Scientist: The binder covers a helical face of the target, an ABM domain-containing protein, along with parts of the neighbouring strands.

The target sequence is: MNTSSNVLVSIAVLKAKAGKEQALKQELLALVEPTRAEPGNLDYVLFKLRDEQGTFYMREAFRDQAALDAHFSMPYFQRFAATVDDLLEEPLQLIFLEQVSA

The starting minibinder, 91 residues long, is: DLSFEEKIEELKILLEEIKDKDKELGKKAKETVAFSKKVLILKRYYYEAIKENGGLSGIDDEDFVYFQFSHAKANYKLIDYAEQIKKILNQ

Predicted structure:
Amino acid sequence: MNTSSNVLVSIAVLKAKAGKEQALKQELLALVEPTRAEPGNLDYVLFKLRDEQGTFYMREAFRDQAALDAHFSMPYFQRFAATVDDLLEEPLQLIFLEQVSA
Amino acid sequence: DLSFEEKIEELKILLEEIKDKDKELGKKAKETVAFSKKVLILKRYYYEAIKENGGLSGIDDEDFVYFQFSHAKANYKLIDYAEQIKKILNQ
Repeated sequence: MNTSSNVLVSIAVLKAKAGKEQALKQELLALVEPTRAEPGNLDYVLFKLRDEQGTFYMREAFRDQAALDAHFSMPYFQRFAATVDDLLEEPLQLIFLEQVSA
Repeated sequence: DLSFEEKIEELKILLEEIKDKDKELGKKAKETVAFSKKVLILKRYYYEAIKENGGLSGIDDEDFVYFQFSHAKANYKLIDYAEQIKKILNQ
């Protein structure tokens, strides 16, 4: 899969404040279908850490930086960005990854 | 549609018209203008760096994402508070 050198693959890590776990889950779920409908989105899957409440991982892939910029520009994402701090124990982390297997 | 910079200037004007009529909304608008001005400095820094480097080379990924998220947040708040103030002023 080395033909997609511009693809941005990442994992977002989101840790809910105590008591905000369901609220954060619902906010993240609300992003899934709209994001997958974006022309530049290649992957968008929400996971919860096992045996724990309130730690979520969003596995993401976007065609290129322009696709990621478009995602950050969407009204539903900007609403999420403006409201999510009240739900998070700490600032979200975004970990960019290099694919090493085909 | 207004640019990010124009949205800041619009909210600054509306802030002055509302601050004596609704102190809580005025405070939120003032905080949003201040936050957005900081984000604007980052926007200019990153856009200049990206232009000079031909991309994101040499830019910390976490710092750039923090900027993008902050920009999205500021943009929403600038629009939202401007709309709220205009609604009140049209009463």

Colleague: It meets that surface mainly through its third helix. All the structures and binding effects we discuss are computed, not measured.

Scientist: Would changing Phe69 to Leu and Lys73 to Tyr make the binder better?

Colleague: Probably not; it looks far worse. In the parent sequence, Phe69 rests against target Phe77, Phe80, Ala81 and Val84, while Lys73 forms a salt bridge with target Asp85. The mutant cannot be placed reliably. A smaller hydrophobic group and a lost charge could each contribute.

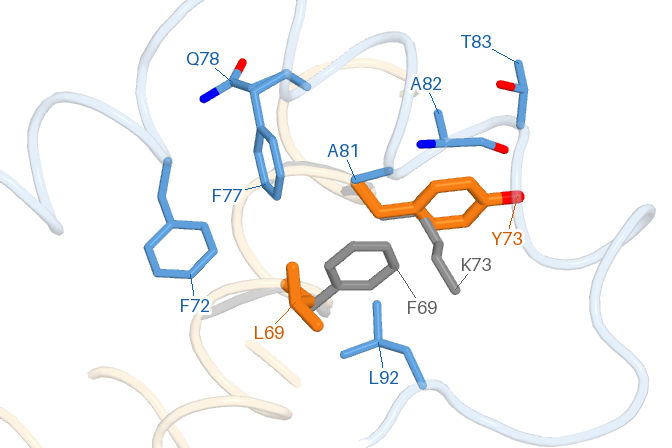
Phe69 to Leu and Lys73 to Tyr, overlaid on the parent's pose, with old side chains gray, new ones orange, and target residues including Phe77 and Ala81 blue. In every panel, a dashed line is a polar contact in that particular model; the text counts only contacts that most of the models share.

Scientist: Does Asp61 to Gln raise, lower or preserve binding?

Colleague: It raises predicted binding greatly, and this mutant becomes the parent sequence. Gln61 keeps the aspartate's contact with target Phe96 and adds a hydrogen bond to target Gln65. A longer, neutral side chain plausibly reaches that partner more easily and sits better beside an aromatic ring.

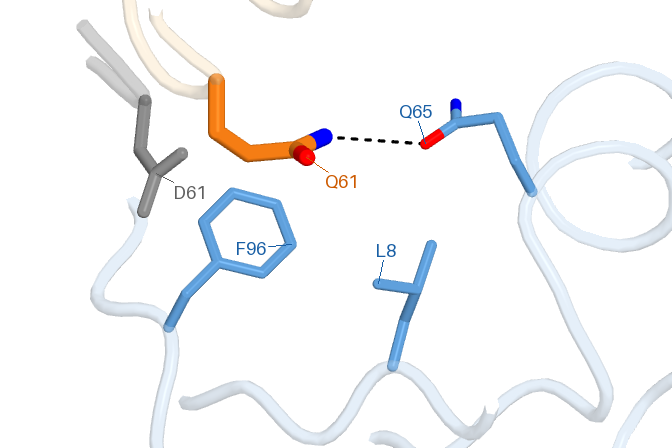
Asp61 to Gln, with target Leu8, Gln65 and Phe96.

Scientist: Would Gln61 to Leu with Ala72 to Trp hurt how the binder sticks?

Colleague: Yes, it's predicted to hurt badly, and no dependable binding arrangement emerges. Leucine cannot make Gln61's hydrogen bond, and tryptophan may be too large where Ala72 meets target Phe77 and Gln78. Their effects can't be separated here.

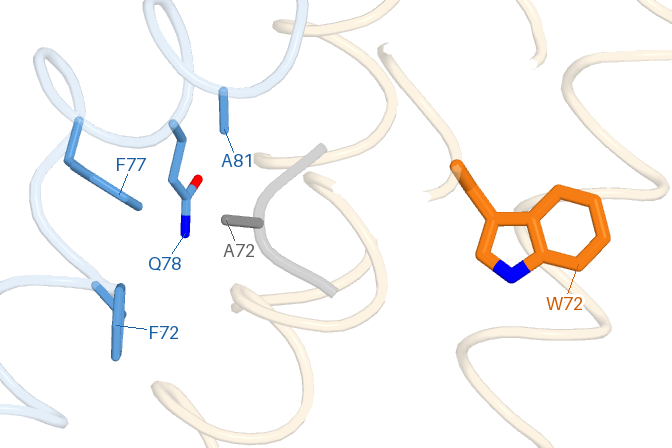
Ala72 to Trp, overlaid on the parent's pose, with target Phe72, Phe77, Gln78 and Ala81.

Scientist: After Ala72 to Phe alone, does binding go down?

Colleague: Yes, predicted binding falls steeply, and the binder's placement is uncertain. Alanine's methyl group already touches the target helix, so I infer that a ring has no room.

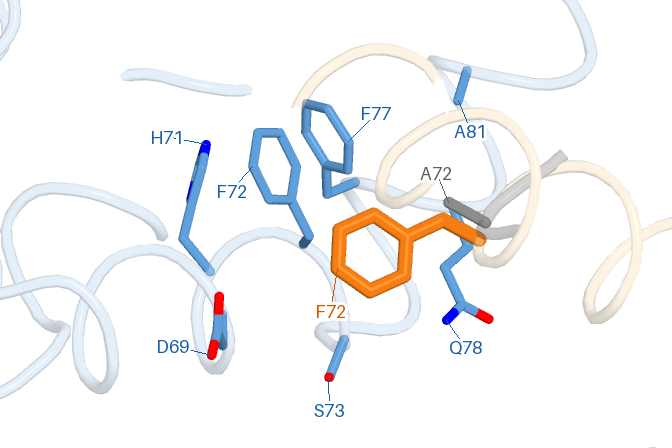
Ala72 to Phe, overlaid on the parent's pose, near target Phe72, Phe77 and Gln78.

Scientist: With Gln61 to Arg and Glu62 to Thr, would the complex be more or less stable?

Colleague: More stable, by prediction, so both changes join the parent sequence. Arg61 keeps the contact with target Phe96 and the hydrogen bond to target Gln65, and its long side chain also reaches target Leu8. Glu62 only grazes target Leu94, and Thr62 is similarly peripheral, brushing that residue and target Phe96. Either change could supply the gain.

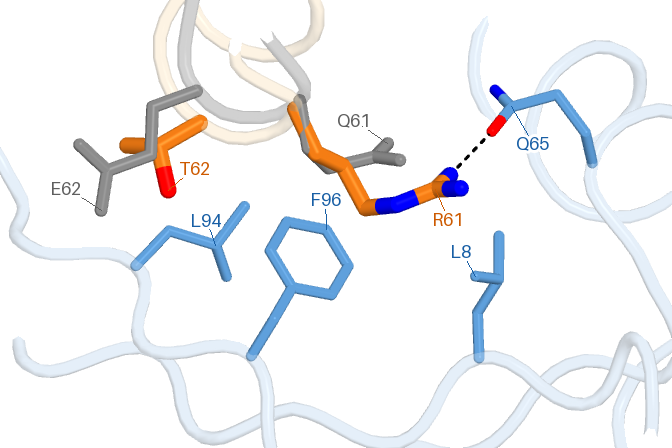
Gln61 to Arg and Glu62 to Thr, with target Leu8, Gln65, Leu94 and Phe96.

Scientist: Is Val65 to Ala harmful or helpful?

Colleague: Helpful, the predictions say, and it is carried forward. Valine touches target Phe72, Leu94 and Phe96, whereas alanine touches only the last, so contacts don't explain the gain. Alanine favors helices more than branched valine does, and may let this one settle more comfortably.

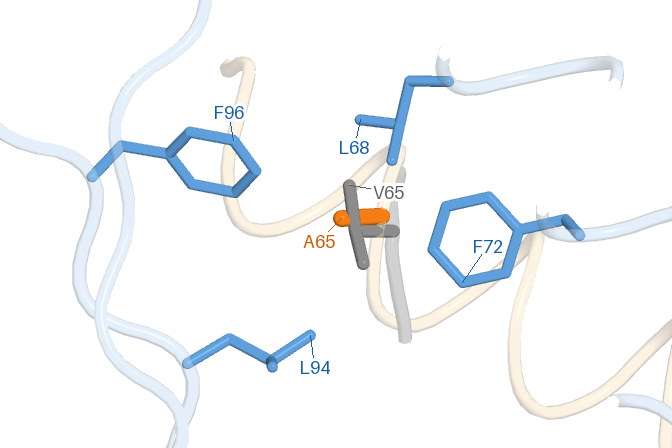
Val65 to Ala, with target Leu68, Phe72, Leu94 and Phe96.

Scientist: Would Leu56 to Lys and Ala72 to His improve the binder?

Colleague: Probably not; it looks much worse, with no trustworthy model of the complex. The parent's Leu56, in a loop, lies against target Gln65, and lysine brings a charge there. Histidine puts another ring at binder position 72, which fits the crowding idea, though both changes may matter.

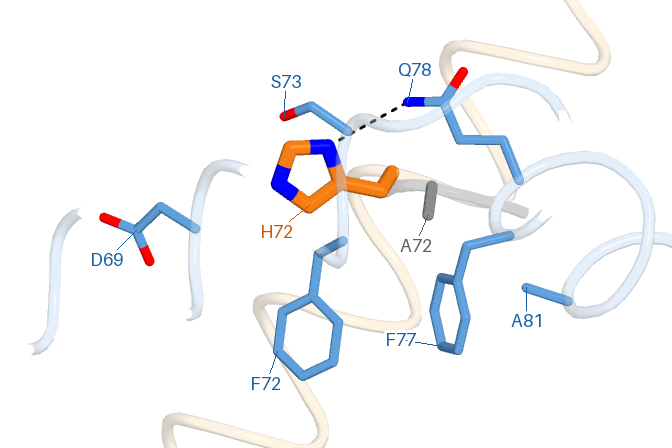
Ala72 to His, near target Phe72, Phe77 and Gln78.

Scientist: Do Arg61 to Glu and Gln68 to His raise, lower or preserve binding?

Colleague: They lower predicted binding sharply. In the current parent, Arg61 touches target Leu8 and Phe96, though its hydrogen bond no longer appears; glutamate loses the Leu8 contact. His68 stays against target Phe72 but lacks glutamine's hydrogen bond to target Asp69. Either loss could be costly.

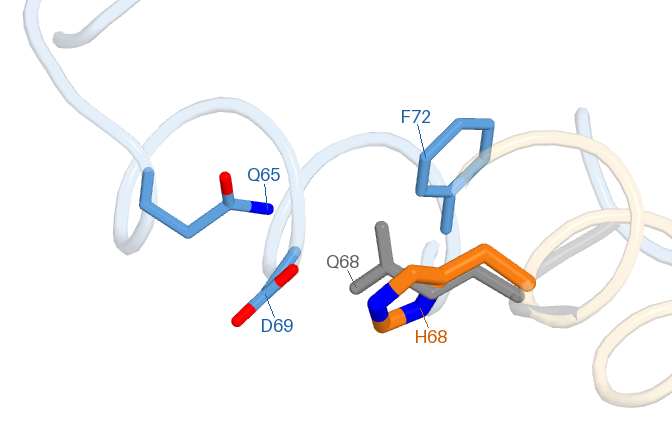
Gln68 to His, with target Gln65, Asp69 and Phe72.

Scientist: Would Leu56 to Asn with Tyr76 to Glu weaken the binder's hold?

Colleague: Yes, it's expected to. Asn56 only skims target Gln65, where leucine sits snugly. Glu76 still meets target Gln78, Arg79 and Ala82, but gives up tyrosine's broad ring and shows no salt bridge to that arginine. Less nonpolar surface at either position may be the cause.

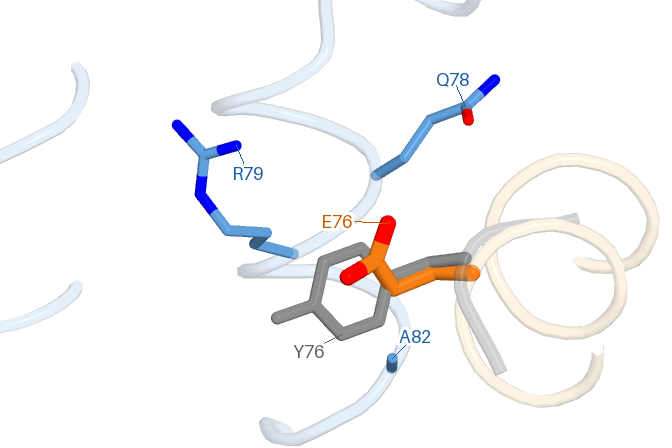
Tyr76 to Glu, with target Gln78, Arg79 and Ala82.

Scientist: If Ala72 to Thr went in, would the complex be more or less stable?

Colleague: Far less stable, as modelled. Threonine gains a hydrogen bond to the backbone of target Phe72, and binder Gln68 gains one to target Gln65. But alanine's contact with target Phe77 disappears, as does the hydrogen bond from binder Asn75 to target Gln78. Even modest extra bulk seems to disturb the fit more than new hydrogen bonds can repay.

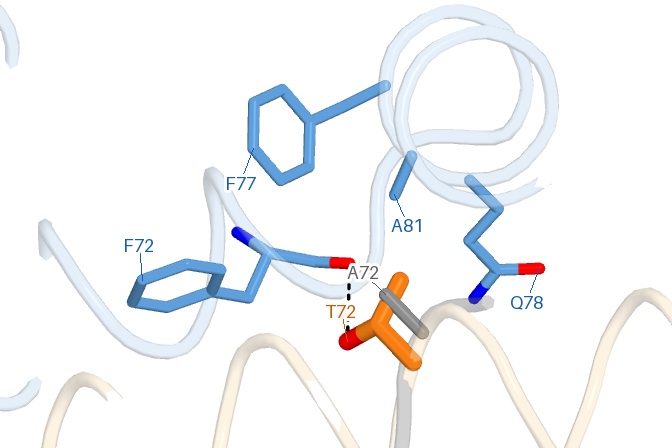
Ala72 to Thr, with target Phe72, Phe77, Gln78 and Ala81.

Scientist: Is Ser57 to Lys helpful or harmful?

Colleague: Neither, apparently; predicted binding is about the same, and the parent sequence keeps serine. Neither side chain makes lasting contact with the target from this loop position.

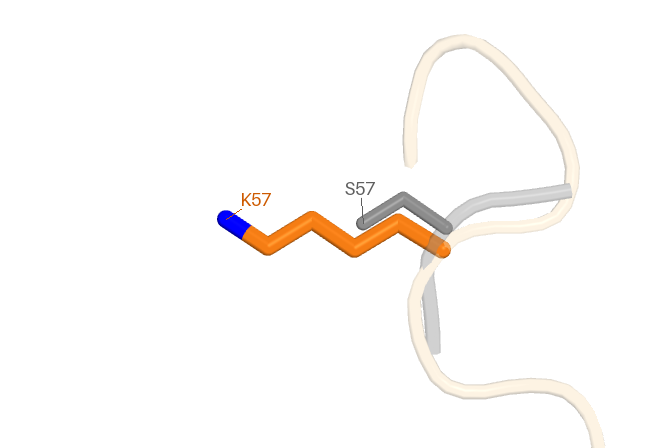
Ser57 to Lys, with no target residue near enough to draw.

Scientist: Would Ala72 to Phe make the current parent better?

Colleague: Probably not; it again looks far worse, with no convincing way to sit on the target. The changes at binder positions 61, 62 and 65 don't appear to make room beside target Phe77 and Gln78.

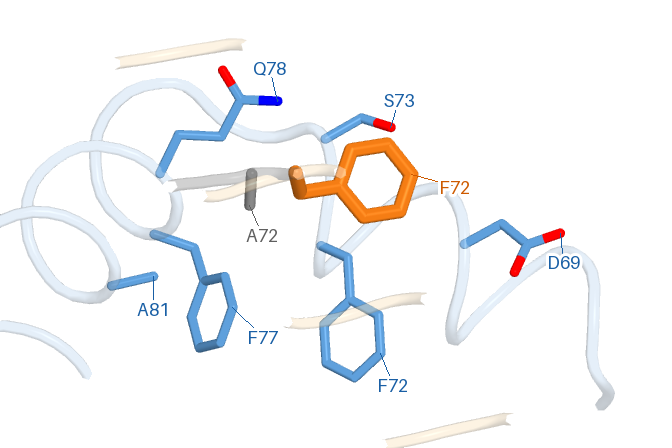
Ala72 to Phe, near target Phe72, Phe77, Gln78 and Ala81.

Scientist: Do Ala65 to Tyr and Gln68 to Glu raise binding, lower it or leave it alone?

Colleague: They lower it, in the prediction. Tyr65 reaches beyond target Phe96 to target Leu68, Phe72 and Leu94, and binder Tyr66 gains a hydrogen bond to the backbone of target Leu92. Glu68 bonds to target Gln65, but puts a negative charge beside target Asp69, glutamine's former partner. Repulsion may outweigh the added contacts, or the tyrosine may itself fit poorly.

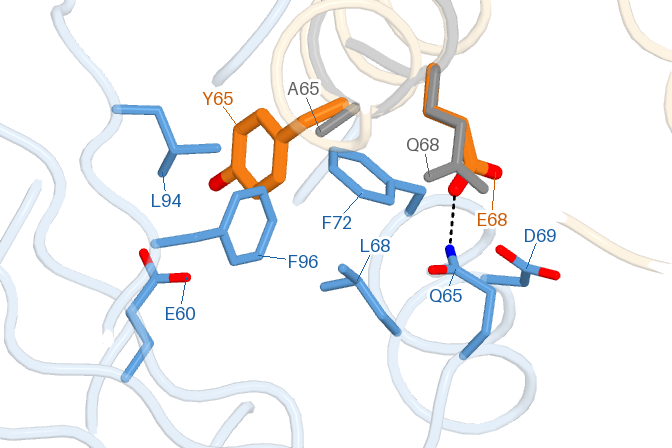
Ala65 to Tyr and Gln68 to Glu, near target Gln65, Leu68, Asp69, Phe72, Leu94 and Phe96.

Scientist: Would Tyr76 to His hurt binding?

Colleague: No, the prediction shows no real effect, and tyrosine stays. Both side chains lie against target Gln78, Arg79 and Ala82, suggesting that a smaller ring covers this patch adequately.

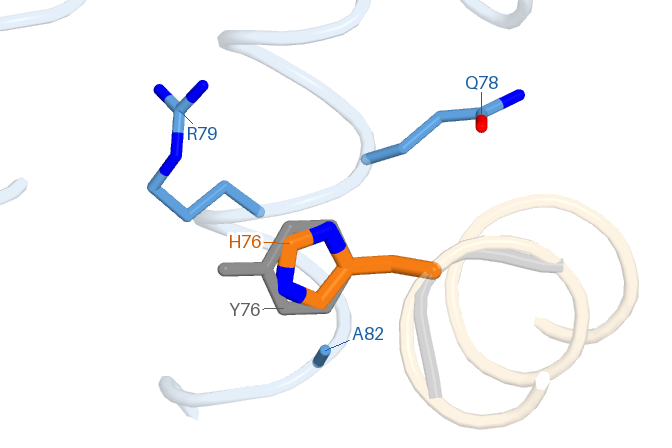
Tyr76 to His, with target Gln78, Arg79 and Ala82.

Scientist: After Phe64 to Tyr, does binding drop?

Colleague: No, computed binding stays about level, and the parent sequence is unchanged. Phenylalanine leans on target Gln65, while tyrosine only brushes target Gln65 and Asp69. That contact may contribute little.

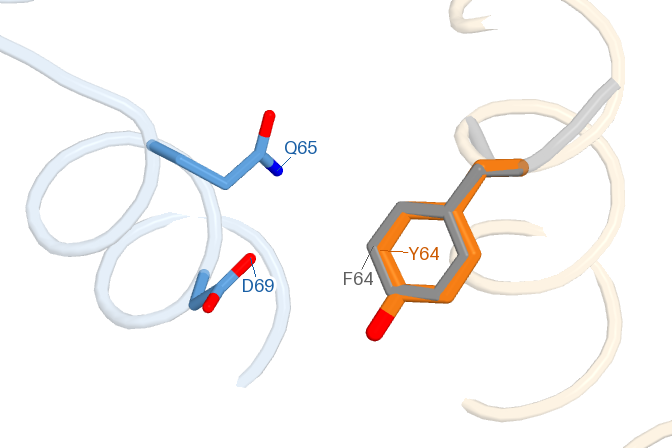
Phe64 to Tyr, with target Gln65 and Asp69.

Scientist: Would Thr62 to Trp and Phe69 to Thr make the complex more or less stable?

Colleague: Much less stable, by prediction. The parent's Phe69 nestles among target Phe72, Phe77, Phe80, Ala81, Val84 and Leu92; threonine reaches only target Phe72 and Phe77. Trp62 presses on target Leu94, which Thr62 merely grazes, but binder Tyr66 loses its contact with that residue and its hydrogen bond to the backbone there. An underfilled hydrophobic pocket is a likely cause, though tryptophan may share the blame.

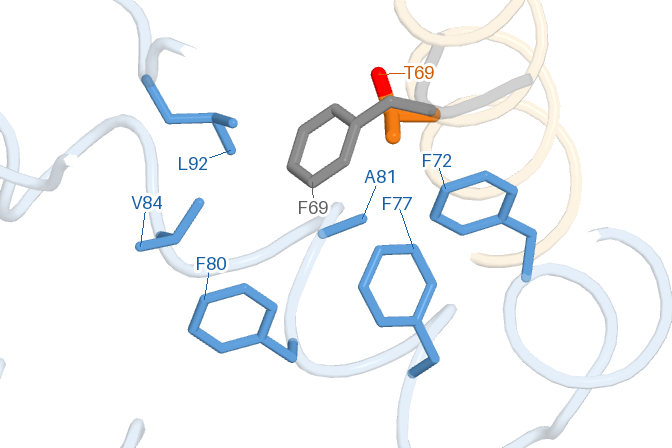
Phe69 to Thr, with target Phe72, Phe77, Phe80, Ala81, Val84 and Leu92.

Scientist: Which design is best overall?

Colleague: The one carrying Asp61 to Arg, Glu62 to Thr and Val65 to Ala. It is predicted to bind far better than the start, with a confidently modelled interface.

Its sequence is: DLSFEEKIEELKILLEEIKDKDKELGKKAKETVAFSKKVLILKRYYYEAIKENGGLSGIDRTDFAYFQFSHAKANYKLIDYAEQIKKILNQ

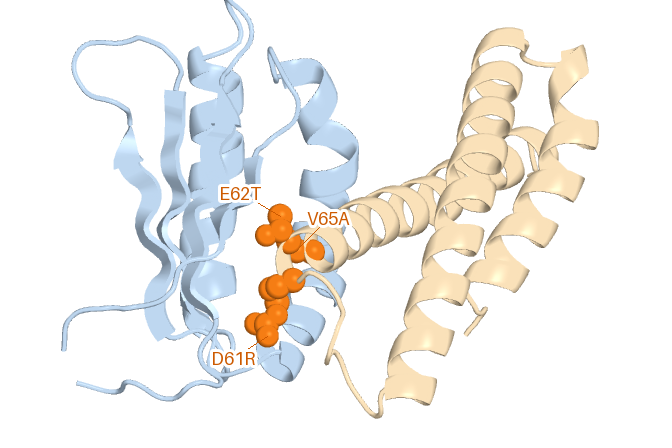
The whole final complex, with the target pale blue, the binder pale orange and side chains that differ from the start as orange spheres.

Scientist: So what does this target want from a binder?

Colleague: The predictions favor a helix with a large hydrophobic side chain, Phe69, in the target's phenylalanine-rich pocket, flanked by small ones. Alanine beats valine at position 65, and every mutant that enlarges Ala72 fares far worse. At position 61, beside target Phe96, they favor a long side chain without negative charge: glutamine, or arginine paired with Thr62.

Around that core, the favored design has hydrogen bonds from Gln68 to target Asp69, Asn75 to target Gln78 and Tyr66 to the backbone of target Leu94, plus Lys73's salt bridge to target Asp85. The binder tolerates Lys57, Tyr64 and His76. Above all, the predictions advise against bulk at position 72. Less certainly, since the evidence includes paired changes, they also discourage shrinking Phe69, making Leu56 polar, or placing acids at binder positions 61, 68 and 76.